# Mutating a nanobody against acylphosphatase

The target is an acylphosphatase from the Rhizobium/Agrobacterium group.

Target sequence: MQAQREIMVIHGRFDPAPFLAWIVRHARKLGLHNEIAHASGDRIELRTEGPDELLSALEMACLLGPIEAWIDTIDRNLVHEHACDPCSPAFSPPPKNAP

Starting nanobody: QVQLVESGGGLVQPGGSLRLSCAASGSISSITRRGWYRQAPGKQRELVAHIMHDGFTNYADSVKGRFTISRDNAKNTVYLQMNSLKPEDTAVYYCNEETFYYSGGSLRLRKEDPSWGQGTQVTVSS

The predicted pose of the binder on its target:
């Protein structure tokens, strides 16, 4: 399977506990790897991994959400395998070594 | 701008059925969430059901098993089949459409022209 690693950020107004349960159920049904990085009443951040088609299916499930969830945006950001943050310009990333 | 027209409301006895329709015109997005909301006198408007453009649905606990939301994409129409109606279902029912679009890889709610219908009265009484 060609897997992509992404950070998915959901903005809106919701109760995070039932929304996280919703997300976990749907990700499991899709066979996606995910980790919760942040969860509050206005923002949920997921580190997700899987094929783009299945990540898009999870995105649509999040738009629906549990009852009474209100969604403003869903951001999907690709995570590069050798990242530090890729410089948006053509700059070289800094060395990873601490000394 | 999307225009929404509800129909199918009326007076019905408890245990009866009604089917509400919400026809949309002017829709320009393929990514939509359509919903039915209801508002009884003196209460806040509450969500009844949602349906996504791809057919995925969700329901309020108070209507699960009794109401069914569906859509006919060829007619751009969303239906709410209401069975086993109770007096507490009495309300004005509104349909709505939220549209989403991609910008810079992000899926965003289009906020500038939220689309609501004018409402249709459903009364459940002996």
């Amino acid at each position: 399977m060609q897997a992509q690693r992404e950070i998915m950020v959901i903005h809106g107004r919701f109760d995070p506990a039932p929304f996280l349960a919703w997300i976990v159920r749907h990700a499991r049904k899709l066979g996606l790897h995910n980790e919760i990085a942040h969860a509050s009443g206005d923002r949920i951040e997921l580190r997700t991994e899987g094929p783009d088609e299945l990540l898009s299916a999870l995105e649509m499930a999040c738009l629906l959400g549990p009852i009474e969830a209100w969604i403003d945006t869903i951001d999907r950001n690709l995570v590069h395998e050798h990242a530090c943050d890729p410089c948006s310009p053509a700059f070289s990333p800094p060395p990873k070594n601490a000394p | 701008q999307v225009q929404l027209v509800e129909s199918g409301g009326g007076l019905v006895q408890p245990g009866g059925s009604l089917r509400l329709s919400c026809a949309a015109s002017g829709s320009i997005s393929s990514i939509t969430r359509r919903g039915w909301y209801r508002q009884a006198p003196g209460k806040q408007r509450e969500l009844v059901a949602h349906i996504m453009h791809d057919g995925f649905t969700n329901y309020a606990d108070s209507v699960k098993g009794r109401f069914t939301i569906s859509r006919d994409n060829a007619k751009n129409t969303v239906y709410l089949q209401m069975n086993s109606l109770k007096p507490e279902d009495t309300a004005v029912y509104y349909c709505n459409e939220e549209t989403f679009y991609y910008s810079g890889g992000s899926l965003r709610l289009r906020k500038e022209d939220p689309s609501w219908g004018q409402g249709t009265q459903v009364t459940v009484s002996s």

All structures and binding effects described here were computed, and none was measured.

## The CDR3 loop

Here's what E98K did to the starting nanobody: it lowered the predicted affinity. The mutation reversed a charge in CDR3 (residues are numbered sequentially along each chain). Neither sequence could be placed on the target with confidence, so no contact explained the drop, and the starting design remained the template.

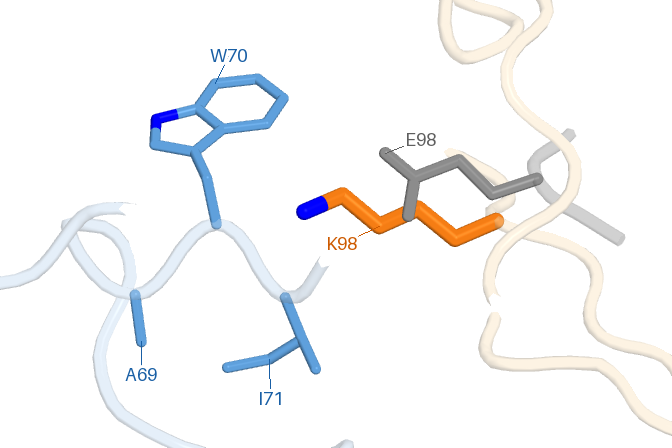
E98K near target Ala69, Trp70 and Ile71, with the old side chain in gray, the new one in orange and target residues in blue. Only one of the repeated predictions is pictured each time, with dashes for its possible hydrogen bonds; a bond that most other predictions lack is treated as absent in the text.

The predicted affinity conferred by G105N exceeded that of the template. With glycine at this CDR3 position, the binding mode had been uncertain. Asn105 lay against the target's Arg76, formed hydrogen bonds with its backbone, including a main-chain pairing, and also hydrogen-bonded to target Asn77. A small polar side chain and a less flexible backbone may have helped the loop settle along this strand. The variant became the template.

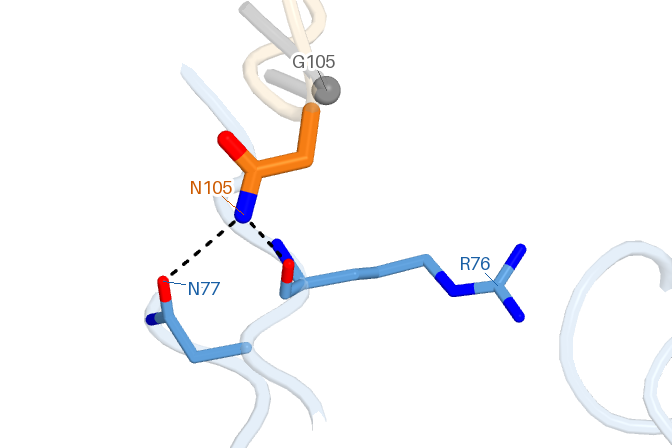
G105N with target Arg76 and Asn77.

The sequence containing R108L was predicted to bind the target more loosely. Arg108, also in CDR3, had rested against Thr73 on the same target strand, whereas the leucine variant had no reliable docked position. A long side chain with a charged tip may suit this polar spot better than a hydrophobic one, so far as the uncertain model allowed a guess. Arginine stayed.

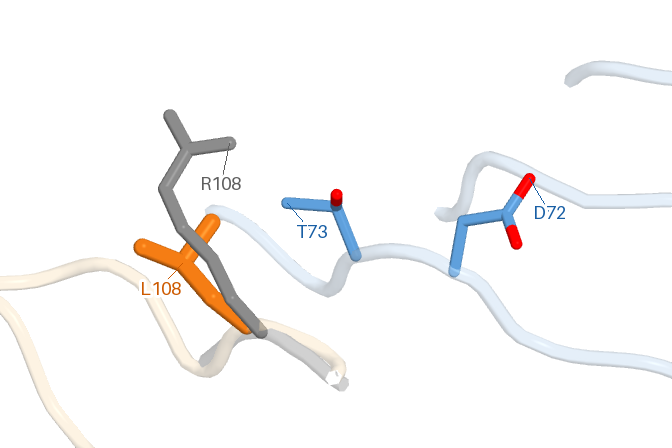
R108L with target Asp72 and Thr73.

## Around the target's helix

T57M in the binder's CDR2, when compared with the template, produced about equivalent predicted binding. Threonine only grazed Leu64 at the end of a target helix, and the longer methionine did no more. The extra hydrophobic surface apparently found little to cover, and the mutation was not kept.

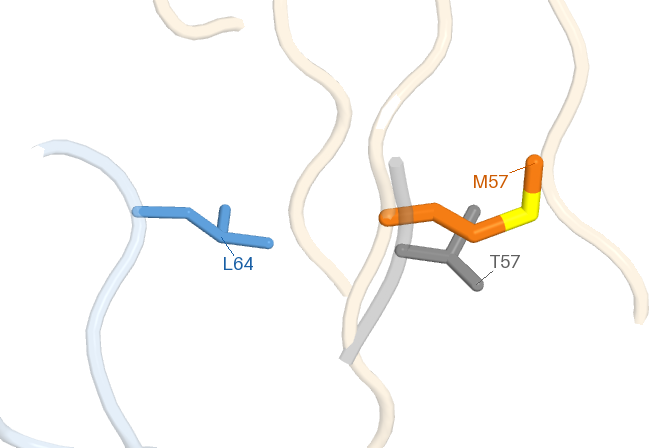
T57M beside target Leu64.

Here's what Y102N did in the model: it lowered affinity. Tyr102 in CDR3 had hydrogen-bonded to Glu59 on the target helix, and with asparagine the complex could no longer be modelled confidently. Asparagine can donate hydrogen bonds too, but it is much shorter and probably could not reach the carboxylate. The template kept its tyrosine.

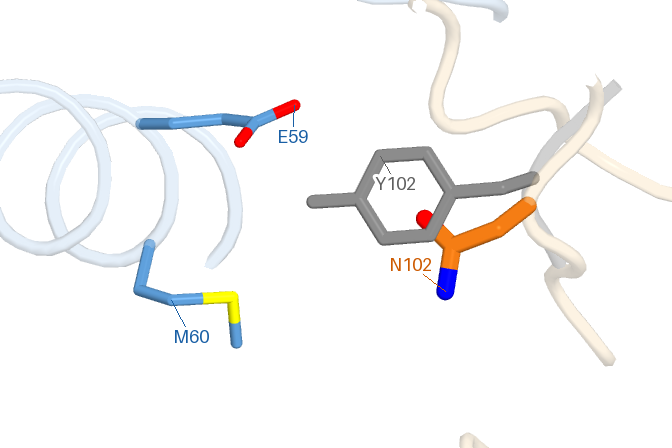
Y102N with target Glu59 and Met60.

The computed affinity with R33K surpassed that of the template. In CDR1, Arg33 had hydrogen-bonded to the backbone of target Leu63 and Leu64 while leaning on Leu64, and lysine did the same. The new contact appeared elsewhere, between binder Phe56 and target Met60. The end of a helix exposes carbonyl oxygens that welcome a positive charge, and lysine's smaller tip may have supplied it while letting CDR2 sit closer. R33K was carried forward.

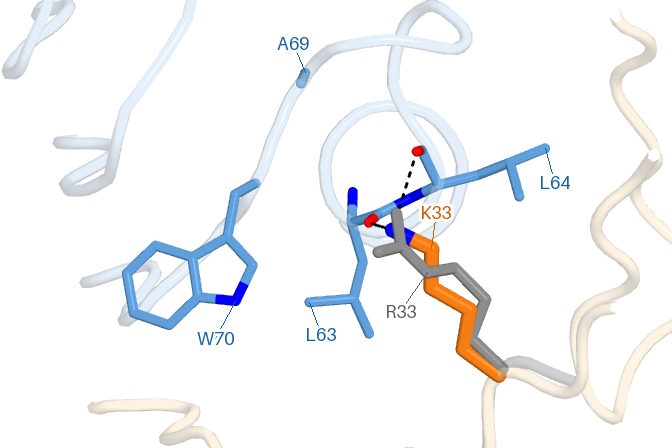
R33K with target Leu63, Leu64, Ala69 and Trp70.

The sequence containing K33H was expected to bind far more loosely than the template. Histidine still touched target Leu64, but the hydrogen bonds to the backbone of Leu63 and Leu64 disappeared, as did a salt bridge between binder Lys111 and target Asp72. Shorter, stiffer and mostly uncharged, histidine seemed unable to cap the helix as both lysine and arginine had. Lys33 remained.

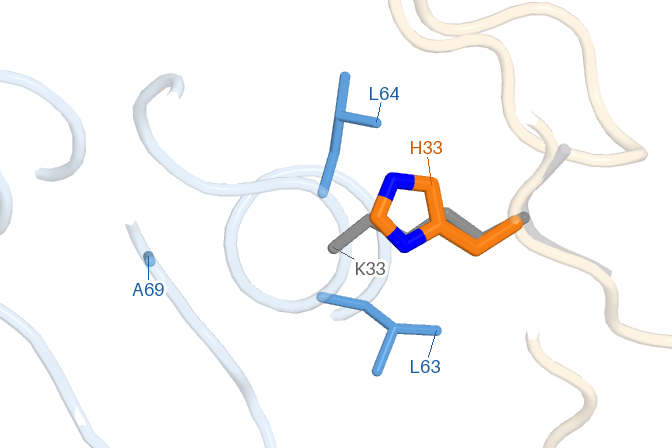
K33H with target Leu63, Leu64 and Ala69.

## The target's loop and strand

N58D in CDR2 produced tighter predicted binding than the template. Asn58 had contacted target Trp22, Leu64 and Ile67 and hydrogen-bonded to the backbone of Gly65. Aspartate stayed against Trp22 and Ile67, left Leu64, and moved its hydrogen bond to the backbone of Ile67. That shift made chemical sense, since a carboxylate can accept from a backbone NH but cannot donate to a carbonyl.

Other binder residues adjusted as well. His50 took over the bond to target Gly65 and packed against Ile67, Glu98 gained a hydrogen bond to target Trp70, and Arg108 lost touch with target Thr73. The improvement plausibly came from this wider rearrangement, and the variant became the template.

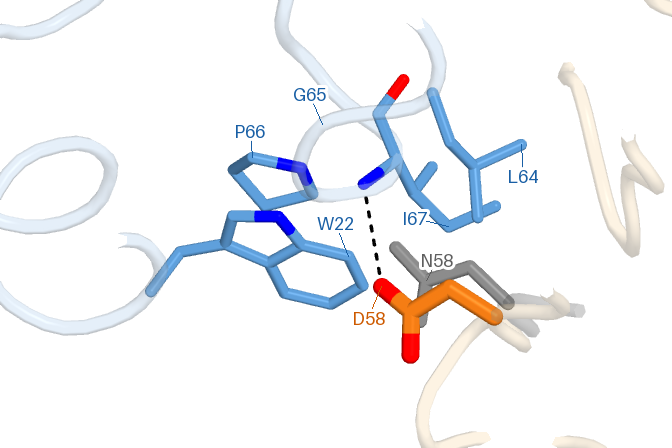
N58D with target Trp22 and the stretch from Leu64 to Ile67.

Here's what N105Y did to this binder: it weakened predicted binding. In the current template, Asn105 of CDR3 paired backbone to backbone with target Arg76, and tyrosine preserved that pairing. The contacts therefore did not account for the loss, although the bulky ring gained nothing new. Asparagine was retained.

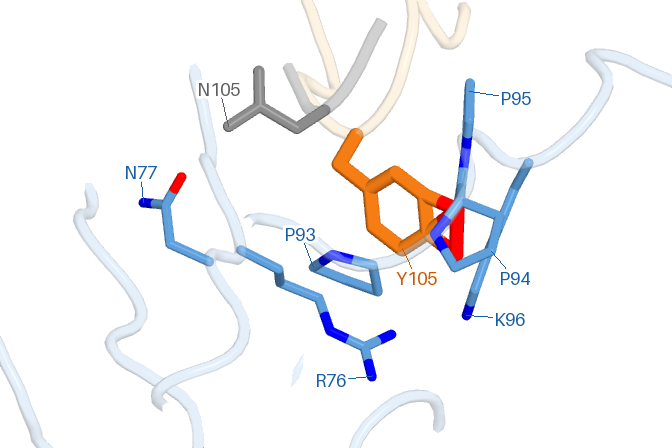
N105Y with target Arg76, Asn77 and the stretch from Pro93 to Lys96.

## The patch around target Leu63

The modelled affinity conferred by M52W trailed far behind that of the template. Met52 in CDR2 had nestled against target Leu63 and Leu64, but with tryptophan no dependable binding mode emerged. The large, rigid indole was probably too much for a space that a slender chain had filled. The mutation was discarded.

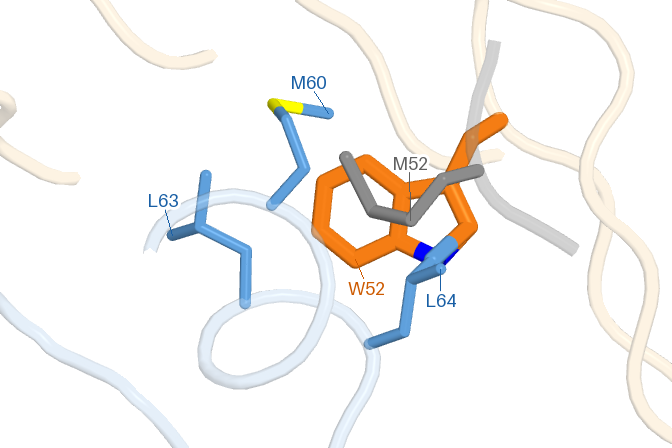
M52W with target Met60, Leu63 and Leu64.

The sequence containing F100Y bound more loosely in the prediction. Like the phenylalanine it replaced in CDR3, tyrosine packed against target Leu63. It added a hydrogen bond to the backbone of target Ile71, and binder Arg108 regained its contact with target Thr73. These gains did not explain the outcome, though one possibility is that burying the hydroxyl cost more than its bond repaid. Phe100 stayed.

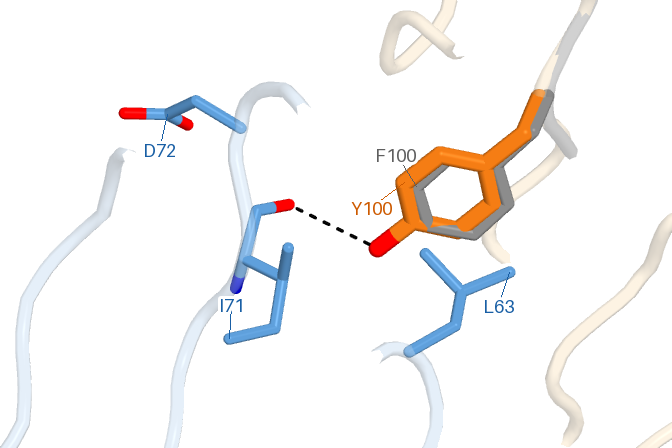
F100Y with target Leu63, Ile71 and Asp72.

M52L, set against the template, produced tighter computed binding. Leucine kept methionine's contacts with target Leu63 and Leu64 and also reached Met60. Elsewhere in the binder, Phe56 picked up target Leu64 and Arg108 returned to target Thr73. Together with the tryptophan result, this suggested that the hydrophobic patch wanted a well-shaped side chain of moderate size. M52L joined the template.

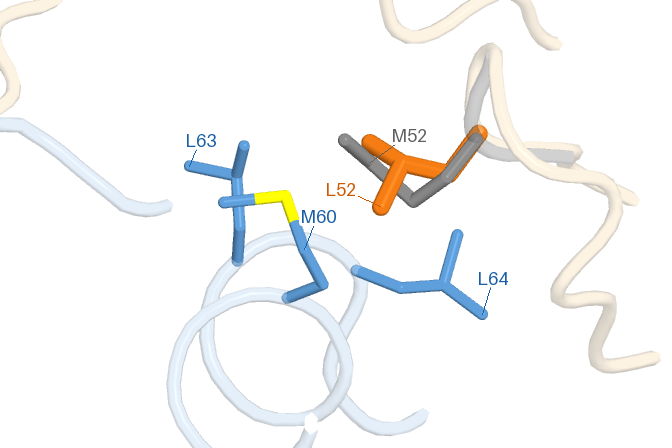
M52L with target Met60, Leu63 and Leu64.

## Positions in CDR1 and CDR3

Here's what S30R did: it left the predicted affinity roughly unchanged. Neither serine nor arginine at this CDR1 position made a lasting contact with the target, so the added charge presumably had no partner. The template stayed as it was.

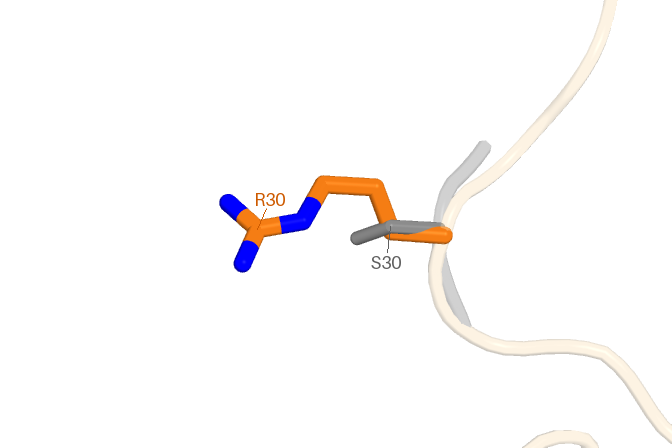
S30R, with no target residue near enough to be drawn.

The predicted affinity conferred by R34V about equalled that of the template. This CDR1 residue sat next to the binder's helix-capping Lys33, yet neither arginine nor valine engaged the target consistently. That probably explained why such a different side chain mattered so little. The mutation was not adopted.

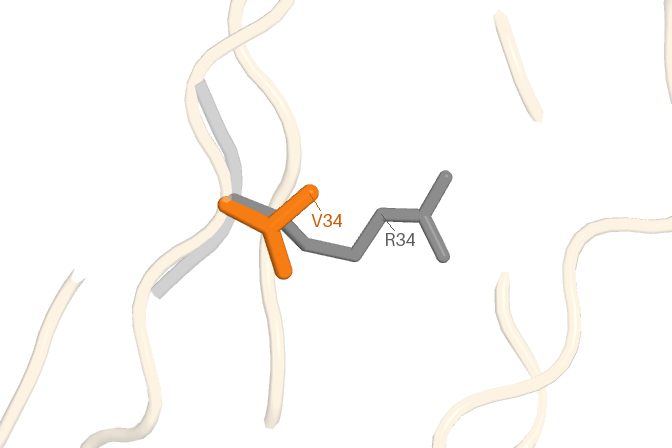
R34V, with no target residue within drawing range.

The sequence containing R110N was computed to bind about as tightly as the template. Arg110 in CDR3 had no persistent partner on the target, and asparagine found none. The positive charge appeared dispensable, but removing it brought no benefit, so arginine stayed.

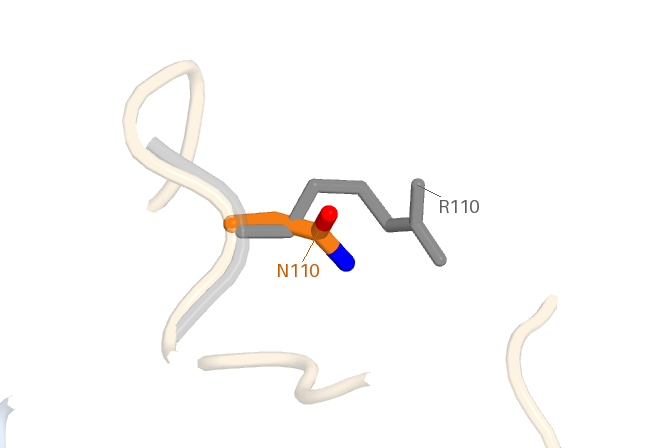
R110N, with no target residue close enough to show.

F100I in CDR3, when compared with the template, produced far looser predicted binding. Isoleucine still touched target Leu63, but its surroundings changed. Binder Leu52 came away from Leu63, and the hydrogen bonds from binder Glu98 to target Trp70 and from binder Tyr102 to target Glu59 were lost. New packing of binder Leu109 against target Leu63 and Ile71, and of binder Lys111 against target Trp70, did not compensate. The flat phenyl ring may have supported its neighbors in a way that a smaller, branched side chain could not. Phenylalanine was kept.

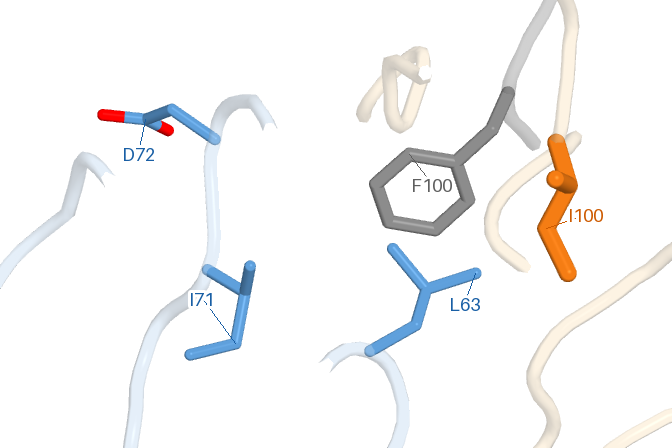
F100I with target Leu63, Ile71 and Asp72.

## What the target wants

The best design combined R33K+M52L+N58D+G105N. It was predicted to bind far better than the starting nanobody, with a confidently modelled interface.

Final sequence: QVQLVESGGGLVQPGGSLRLSCAASGSISSITKRGWYRQAPGKQRELVAHILHDGFTDYADSVKGRFTISRDNAKNTVYLQMNSLKPEDTAVYYCNEETFYYSGNSLRLRKEDPSWGQGTQVTVSS

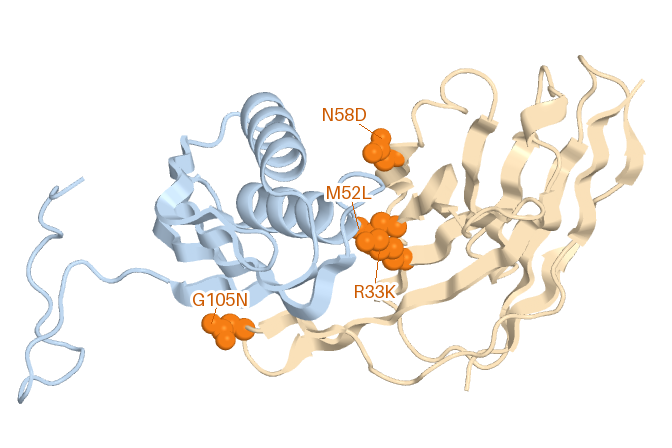
The final complex, with the target in pale blue, the binder in pale orange and the side chains that differ from the start as orange spheres.

The predictions favored close hydrophobic packing on the target helix at Met60, Leu63 and Leu64, supplied by binder Leu52, Phe56 and Phe100. Position 52 did best with leucine, and position 100 with an unsubstituted phenyl ring. Polar anchors flanked this patch: a long, positive side chain at binder position 33, preferably lysine, for the helix's backbone, and tyrosine at 102 for target Glu59.

At the target's Gly65 to Ile67 loop, the models preferred aspartate at binder position 58, accompanied by His50 and framework Leu47. Along the target strand, binder Asn105, Leu107 and Leu109 paired their backbones with Arg76, Ile74 and Asp72, respectively. Asparagine was the best residue tried at 105, while binder Glu98 bonded to target Trp70, Ser106 bonded to target Asp75, and Arg108 rested on target Thr73.

Binder positions 30, 34, 57 and 110 tolerated the substitutions tried but offered no predicted gain. The predictions argued against bulky rings at 52 and 105, tyrosine or isoleucine at 100, shorter side chains at the anchors 33 and 102, leucine at 108 and a reversed charge at 98.